# Minibinder design against a Roseobacteraceae LprI-like protein

The target was the lysozyme inhibitor LprI-like N-terminal domain-containing protein from Roseobacteraceae.

Target sequence: MLMRWLGGKMDVSRVKRTVLPFDKRTKKIRMVGLACLAAPALLLADPARAACSDAATTVEMRECRGEEYEAADAELNAVYGQLKAAASDDVMAQVRTAQRAWIPFRDAACLAEAAPYEGGSIQPLIHVSCLTRLTQRRSEDLRALLPN

Starting minibinder: QEYESEEEFLRESDRIAREFLAYLERTGQEDEAAYVRFMLAAVAKTPSPDIKRNKFLSIGRYRELVLDQ

Predicted structure:
């Protein structure tokens, strides 16, 4: 029963060991199955985003936006793994250096974006949406570095 | 690695992040330690498991980059 998998993100071999050990939860990414319903025909749309359009409460919306961030992170990790497998050692050294600076930058930038809403229930939504957006954009930038 | 609950996952994530912080402090990597301290403080300020999980994901990716030579 090899279950497992969703496999599209399997290739960064250290993900299961070095990401805080949450990989088993991949079976639970179905966000109540709504993401599954959207997946085959809506590759152009973020499946977690489609699920968020159905969120009925603030808590559901916040949890769903967090799952969008998890999906964006998984995509960035996949692109990083593709670079590690295909790019020269020199390119990869620069990418690693850039990513070490970028993660703290993203987190600080998103706190700044959310700061006007501090204390309110919308603040966590703004924050995690910013994380998702910047992470998706970073994936696009890194993907452009893949060799032709 | 399997976890039986979200609470177990969060507990283990905190342990791993604090071990990483101790390593950074021990090796004199102060800028990196400052980031991890800031993020752990942010985790502690929220009761929300989903927000904690997202922050631990960020810490975990950072840890991978720092430990990957």
């Amino acid at each position: 029963m090899l279950m497992r998998w969703l496999g599209g993100k399997m290739d960064v071999s250290r993900v299961k060991r070095t990401v805080l050990p949450f990989d088993k939860r991949t079976k639970k990414i179905r966000m109540v199955g709504l993401a599954c319903l959207a997946a085959p025909a809506l590759l152009l749309a973020d499946p977690a985003r489609a699920a968020c359009s159905d969120a009925a409460t603030t808590v559901e919306m916040r949890e769903c936006r967090g799952e969008e961030y998890e999906a964006a992170d998984a995509e960035l990790n996949a692109v990083y793994g593709q670079l590690k497998a295909a790019a020269s050692d020199d390119v990869m050294a620069q990418v690693r250096t850039a990513q070490r600076a970028w993660i703290p930058f993203r987190d600080a930038a998103c706190l700044a974006e959310a700061a006007p809403y501090e204390g309110g229930s919308i603040q966590p939504l703004i924050h995690v949406s910013c994380l998702t957006r910047l992470t998706q954009r970073r994936s696009e930038d890194l993907r452009a570095l893949l060799p032709n | 690695q399997e976890y039986e609950s979200e609470e177990e996952f969060l507990r283990e994530s905190d342990r791993i992040a604090r071990e990483f912080l101790a390593y950074l402090e021990r090796t004199g990597q102060e800028d990196e330690a400052a980031y991890v301290r800031f993020m752990l403080a942010a985790v502690a300020k929220t009761p929300s498991p989903d927000i904690k999980r997202n922050k631990f994901l960020s810490i975990g990716r950072y840890r991978e980059l720092v430990l990957d030579q």

All structures, and all judgments of whether a substitution strengthened, weakened or preserved binding, were computed rather than measured.

## 1. E6F

Carrying E6F, the predicted complex appeared about as stable as that of the template (the best design so far, here the starting one). Binder Glu6, in helix 1, only grazed target Arg25, and phenylalanine found no lasting partner. The position apparently contributed little, and Glu6 stayed.

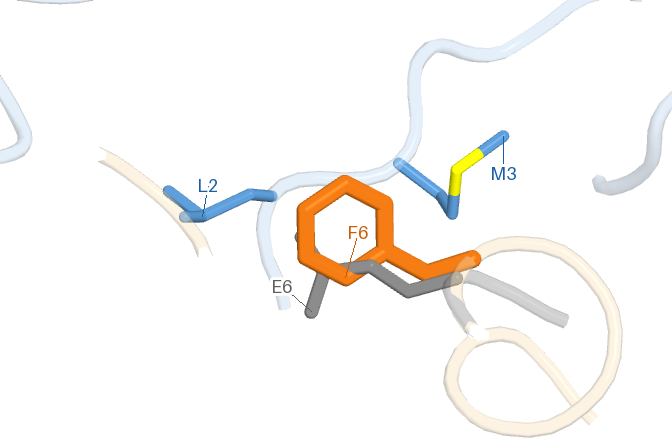
E6F near target Leu2 and Met3, with the old binder laid onto the new pose (old side chain gray, new orange, target residues blue). Only one of the repeated predictions is pictured each time, with dashes for its possible hydrogen bonds; the text counts only contacts that most of the models share.

## 2. Y35A

Set against the template, the Y35A variant was far inferior in predicted binding. Binder Tyr35, in helix 2, lay against target Ile103, Pro104 and Asp107 and hydrogen-bonded to Asp107. Alanine merely brushed Pro104. New contacts elsewhere evidently could not replace the ring and its hydroxyl, so Tyr35 was retained.

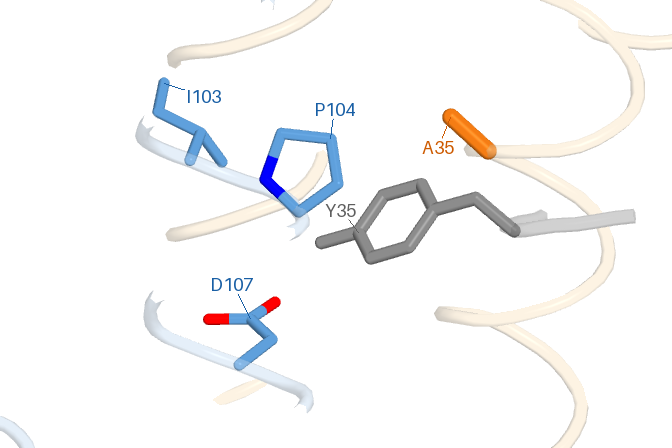
Y35A beside target Ile103, Pro104 and Asp107.

## 3. F9Y

The bottom line on F9Y was improved predicted binding. Binder Phe9, in helix 1, rested on target Pro21, whereas tyrosine held no consistent contact in the shifted complex. The contacts did not explain the gain. F9Y entered the template.

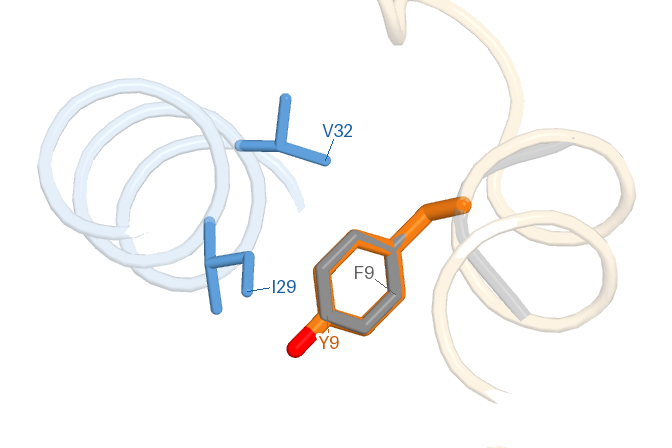
F9Y near target Ile29 and Val32, with the old binder laid onto the new pose.

## 4. D50S

In the D50S variant, predicted recognition of the target was poorer than in the template. Binder Asp50, in helix 3, formed a salt bridge with target Arg62 while sitting close to the like-charged Glu63. Serine still touched Glu63 but gave up the bridge, and binder Ile51 also left Arg62. The attraction probably outweighed the repulsion, and Asp50 was kept.

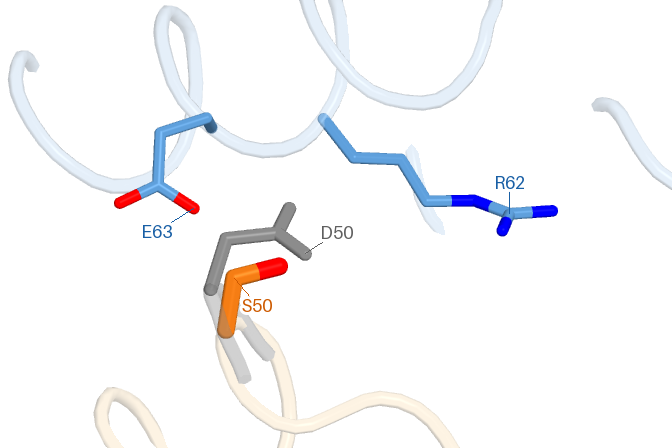
D50S beside target Arg62 and Glu63.

## 5. S58G

With S58G, the modelled complex seemed more tightly bound. Binder Ser58, in helix 3, hydrogen-bonded to target Tyr69 and Arg106, which glycine only skimmed. As the binder resettled, its Tyr35 left target Ile103, but its Phe38, Asp50 and Lys55 gained packing against target Ala108, Arg62 and His127, respectively. Removing the side chain may have allowed a fit worth more than the hydrogen bonds. S58G was carried forward.

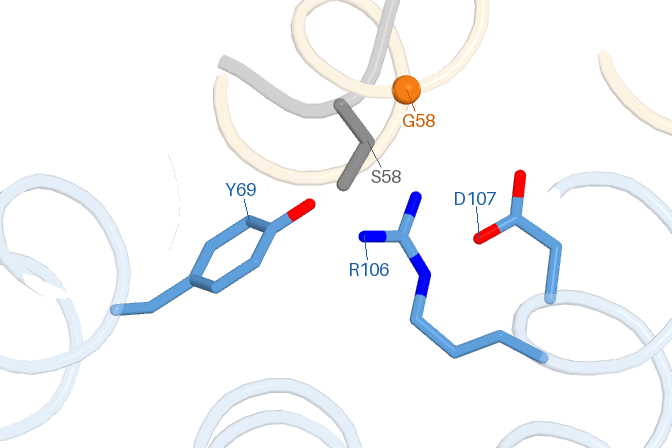
S58G beside target Tyr69, Arg106 and Asp107.

## 6. E32D

Carrying E32D, the predicted complex appeared less stable than the template's. Glutamate and aspartate at this binder position in helix 2 both formed a salt bridge with target Arg100. The contacts alone did not explain the decline, though the shorter side chain may have reached its partner less comfortably. Glu32 remained.

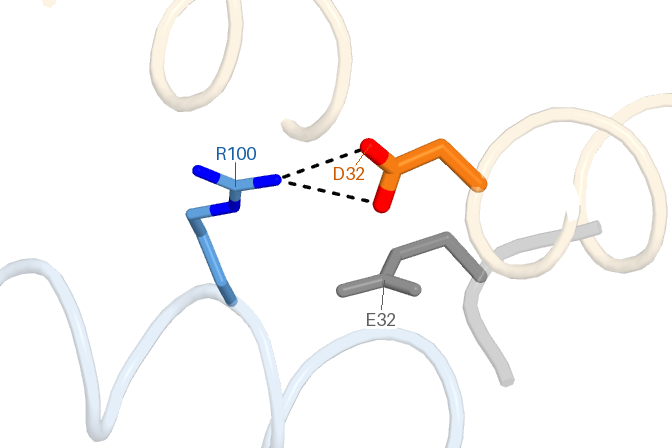
E32D beside target Arg100.

## 7. R61G

The R61G variant was predicted to bind far more weakly than the template. Binder Arg61, in helix 3, lay along target Asp73 and Asn77, making a salt bridge with the former and a hydrogen bond with the latter. Glycine kept none of this and only grazed target Ile103. A charged anchor had probably been lost, and the substitution was dropped.

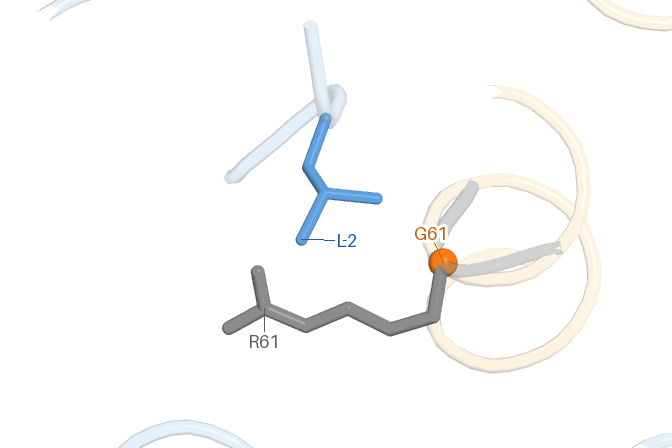
R61G near target Leu2, with the old binder laid onto the new pose.

## 8. E6R

For E6R, the verdict was much poorer predicted binding. Binder Glu6 had no persistent target contact in the template, yet the arginine variant could not be placed reliably on the target. Since phenylalanine had been tolerated earlier, the positive charge may have been responsible, but no contact supported this. Glu6 stayed.

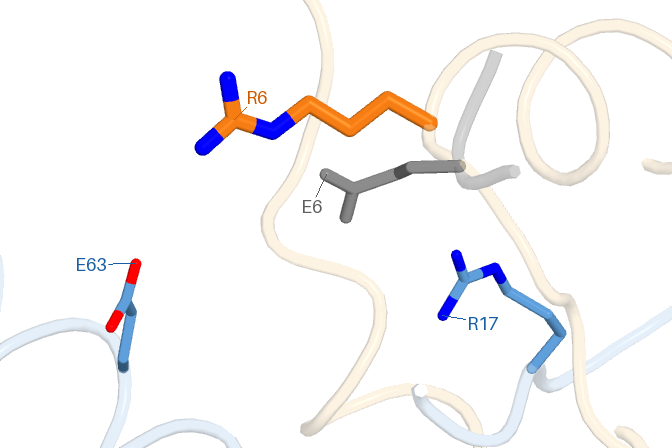
E6R near target Arg17 and Glu63, with the variant laid onto the earlier design's pose.

## 9. I16H

In the I16H variant, predicted recognition fell far below the template's. Binder Ile16, in helix 1, lightly touched target Val19, and histidine made no lasting contact. So small a loss hardly explained the result; a polar ring may instead have disturbed the binder's own hydrophobic packing. Ile16 was retained.

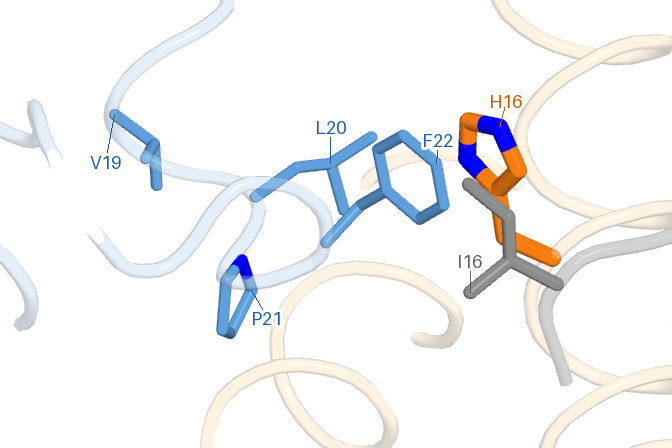
I16H near target Val19, Leu20, Pro21 and Phe22.

## 10. N54E

With N54E, the modelled complex seemed far more loosely bound. Binder Asn54, in helix 3, sat against target Tyr69. Glutamate kept that contact and reached target Val128, but binder Phe38, Ile51 and Lys55 lost their packing against target Ala108, Arg62 and His127. A negative charge was plausibly costly on this largely nonpolar patch. The template was unchanged.

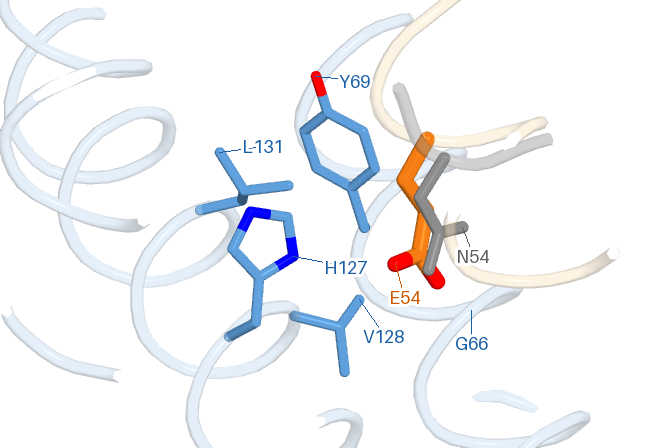
N54E among target Gly66, Tyr69, His127, Val128 and Leu131.

## 11. R61S

Carrying R61S, the predicted complex appeared much less stable than the template's. Serine hydrogen-bonded to target Asp73 but reproduced neither the salt bridge of binder Arg61 nor its hold on target Asn77. Binder Leu65 also slipped off target Ile103. Together with R61G, this suggested a need for length and positive charge, and Arg61 was kept.

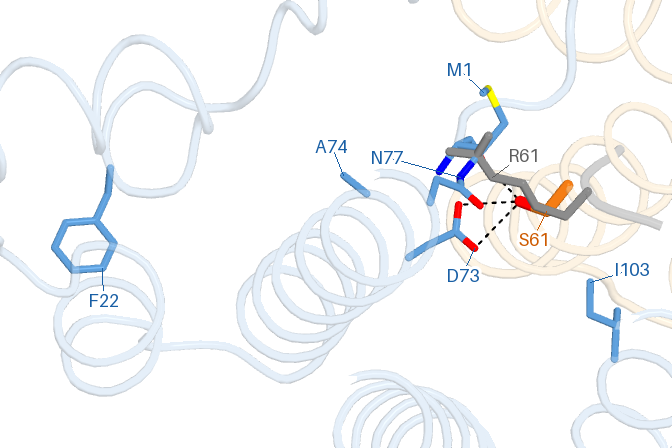
R61S near target Asp73, Ala74, Asn77 and Ile103.

## 12. R53K

Compared with the template, the R53K variant was far inferior in predicted binding. Binder Arg53, in helix 3, formed a salt bridge with target Glu70. Lysine preserved the charge, but its position on the target was too uncertain to read contacts from. Arginine's longer reach and broad guanidinium group may have mattered. Arg53 remained.

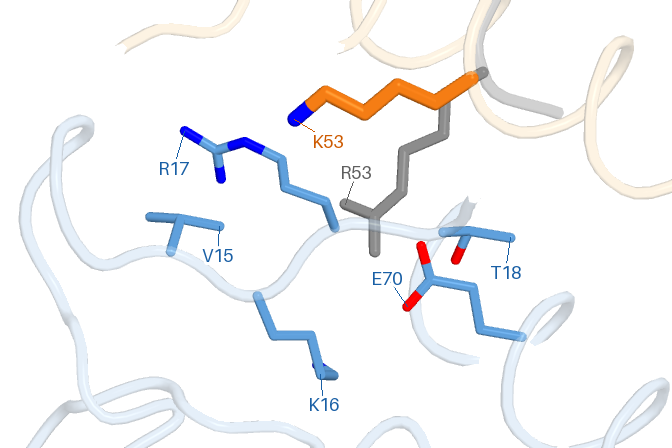
R53K near target Lys16, Arg17 and Glu70, with the variant laid onto the earlier design's pose.

## 13. N54D

The bottom line on N54D was much weaker predicted binding. Aspartate lay against target Tyr69 as binder Asn54 had. In the shifted complex, binder Glu19 gained a salt bridge to target Arg14, but binder Asp50 and Ile51 lost packing against target Arg62, and binder Leu57 against target Glu70. Because aspartate matches asparagine in size, charge was the likelier problem for both acidic variants. Asn54 was retained.

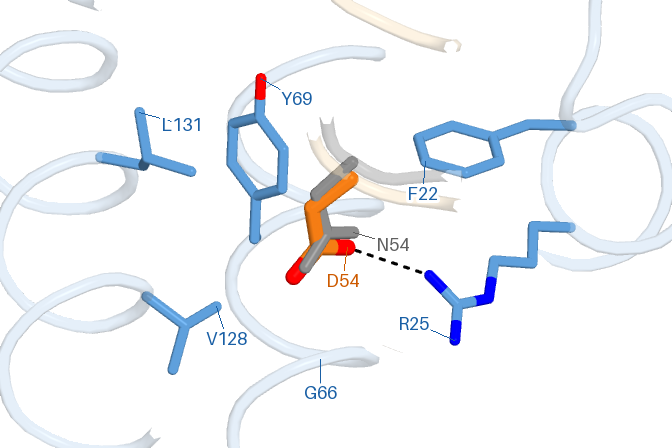
N54D among target Gly66, Tyr69, Val128 and Leu131.

## 14. M39E

In the M39E variant, predicted recognition was poorer than in the template. Binder Met39, in helix 2, rested against target Asp107. Glutamate put a like charge beside that aspartate, and binder Phe38 and Lys55 lost hold of target Ala108 and His127. Repulsion was the probable cause, and Met39 stayed.

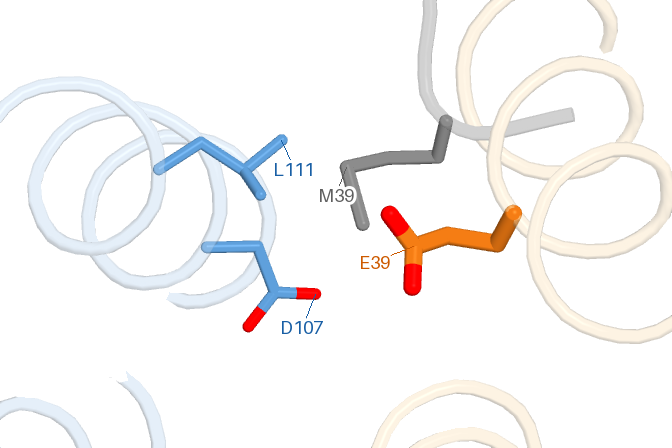
M39E beside target Asp107 and Leu111.

## 15. Y35L

With Y35L, the modelled complex seemed much more loosely bound. In the template, binder Tyr35 covered target Pro104 and Asp107 and hydrogen-bonded to Asp107. The leucine variant yielded no trustworthy arrangement. Like alanine, leucine lacks both ring and hydroxyl, so aliphatic bulk was apparently insufficient. Tyr35 was kept.

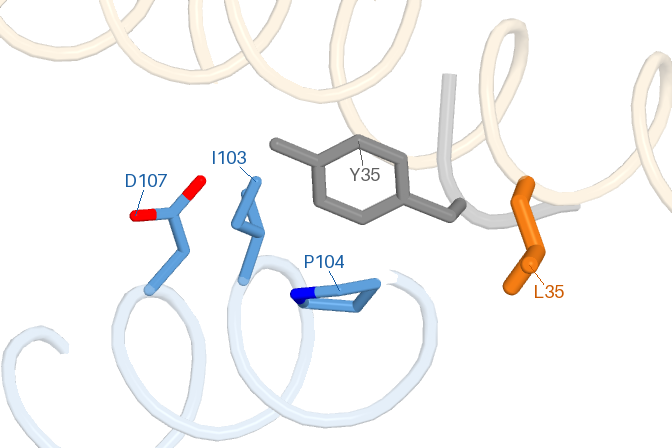
Y35L beside target Ile103, Pro104 and Asp107.

## 16. I51T

Carrying I51T, the predicted complex appeared more stable than the template's. Binder Ile51, in helix 3, pressed against target Arg62 and Pro124, while threonine touched them only lightly. The contacts did not account for the gain, although a smaller, more polar side chain may suit a spot beside a charged residue. I51T was adopted.

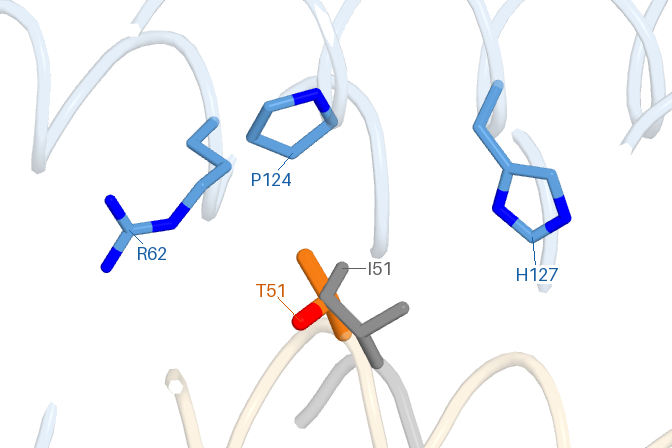
I51T beside target Arg62, Pro124 and His127.

## The best design

The best design carried F9Y+I51T+S58G. It was predicted to bind far better than the starting minibinder, and its interface was modelled with confidence.

Final sequence: QEYESEEEYLRESDRIAREFLAYLERTGQEDEAAYVRFMLAAVAKTPSPDTKRNKFLGIGRYRELVLDQ

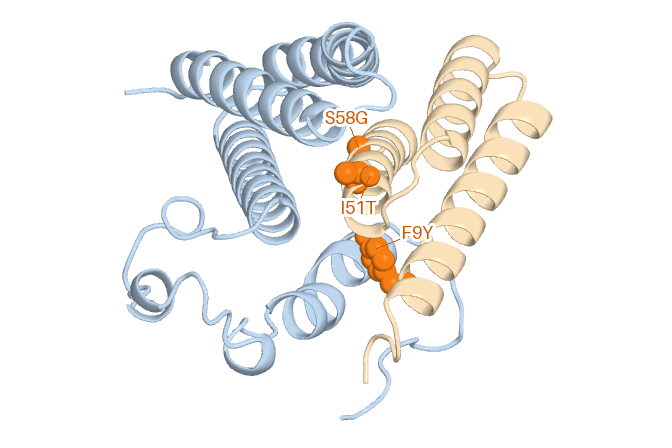
The whole final complex, with the target pale blue, the binder pale orange and side chains that differ from the start as orange spheres.

## What the target wants from a binder

The predictions favored an interface carried by binder helices 2 and 3, with charges complementing the target's. Binder Arg53 paired with target Glu70, Arg61 with target Asp73, Asp50 with target Arg62, and Glu32 with target Arg100. Side-chain shape seemed to matter too, since even lysine at 53 and aspartate at 32 fared worse.

Around target Pro104 and Asp107, the predictions favored tyrosine at binder position 35 and uncharged methionine at 39. Against target Tyr69, they favored neutral asparagine at 54. Binder Phe38, Leu57, Tyr62 and Leu65 supplied further packing in the final model but were never varied.

Smaller residues were preferred at binder positions 51 (threonine) and 58 (glycine). In helix 1, the predictions favored isoleucine at 16 and tyrosine at 9, which met target Thr18 and Val19 in the final model, although the reasons remained unclear.

The predictions argued against acidic residues at binder positions 39 and 54, small residues at 61, aliphatic replacements for Tyr35, removal of the charge at 50, histidine at 16 and arginine at 6.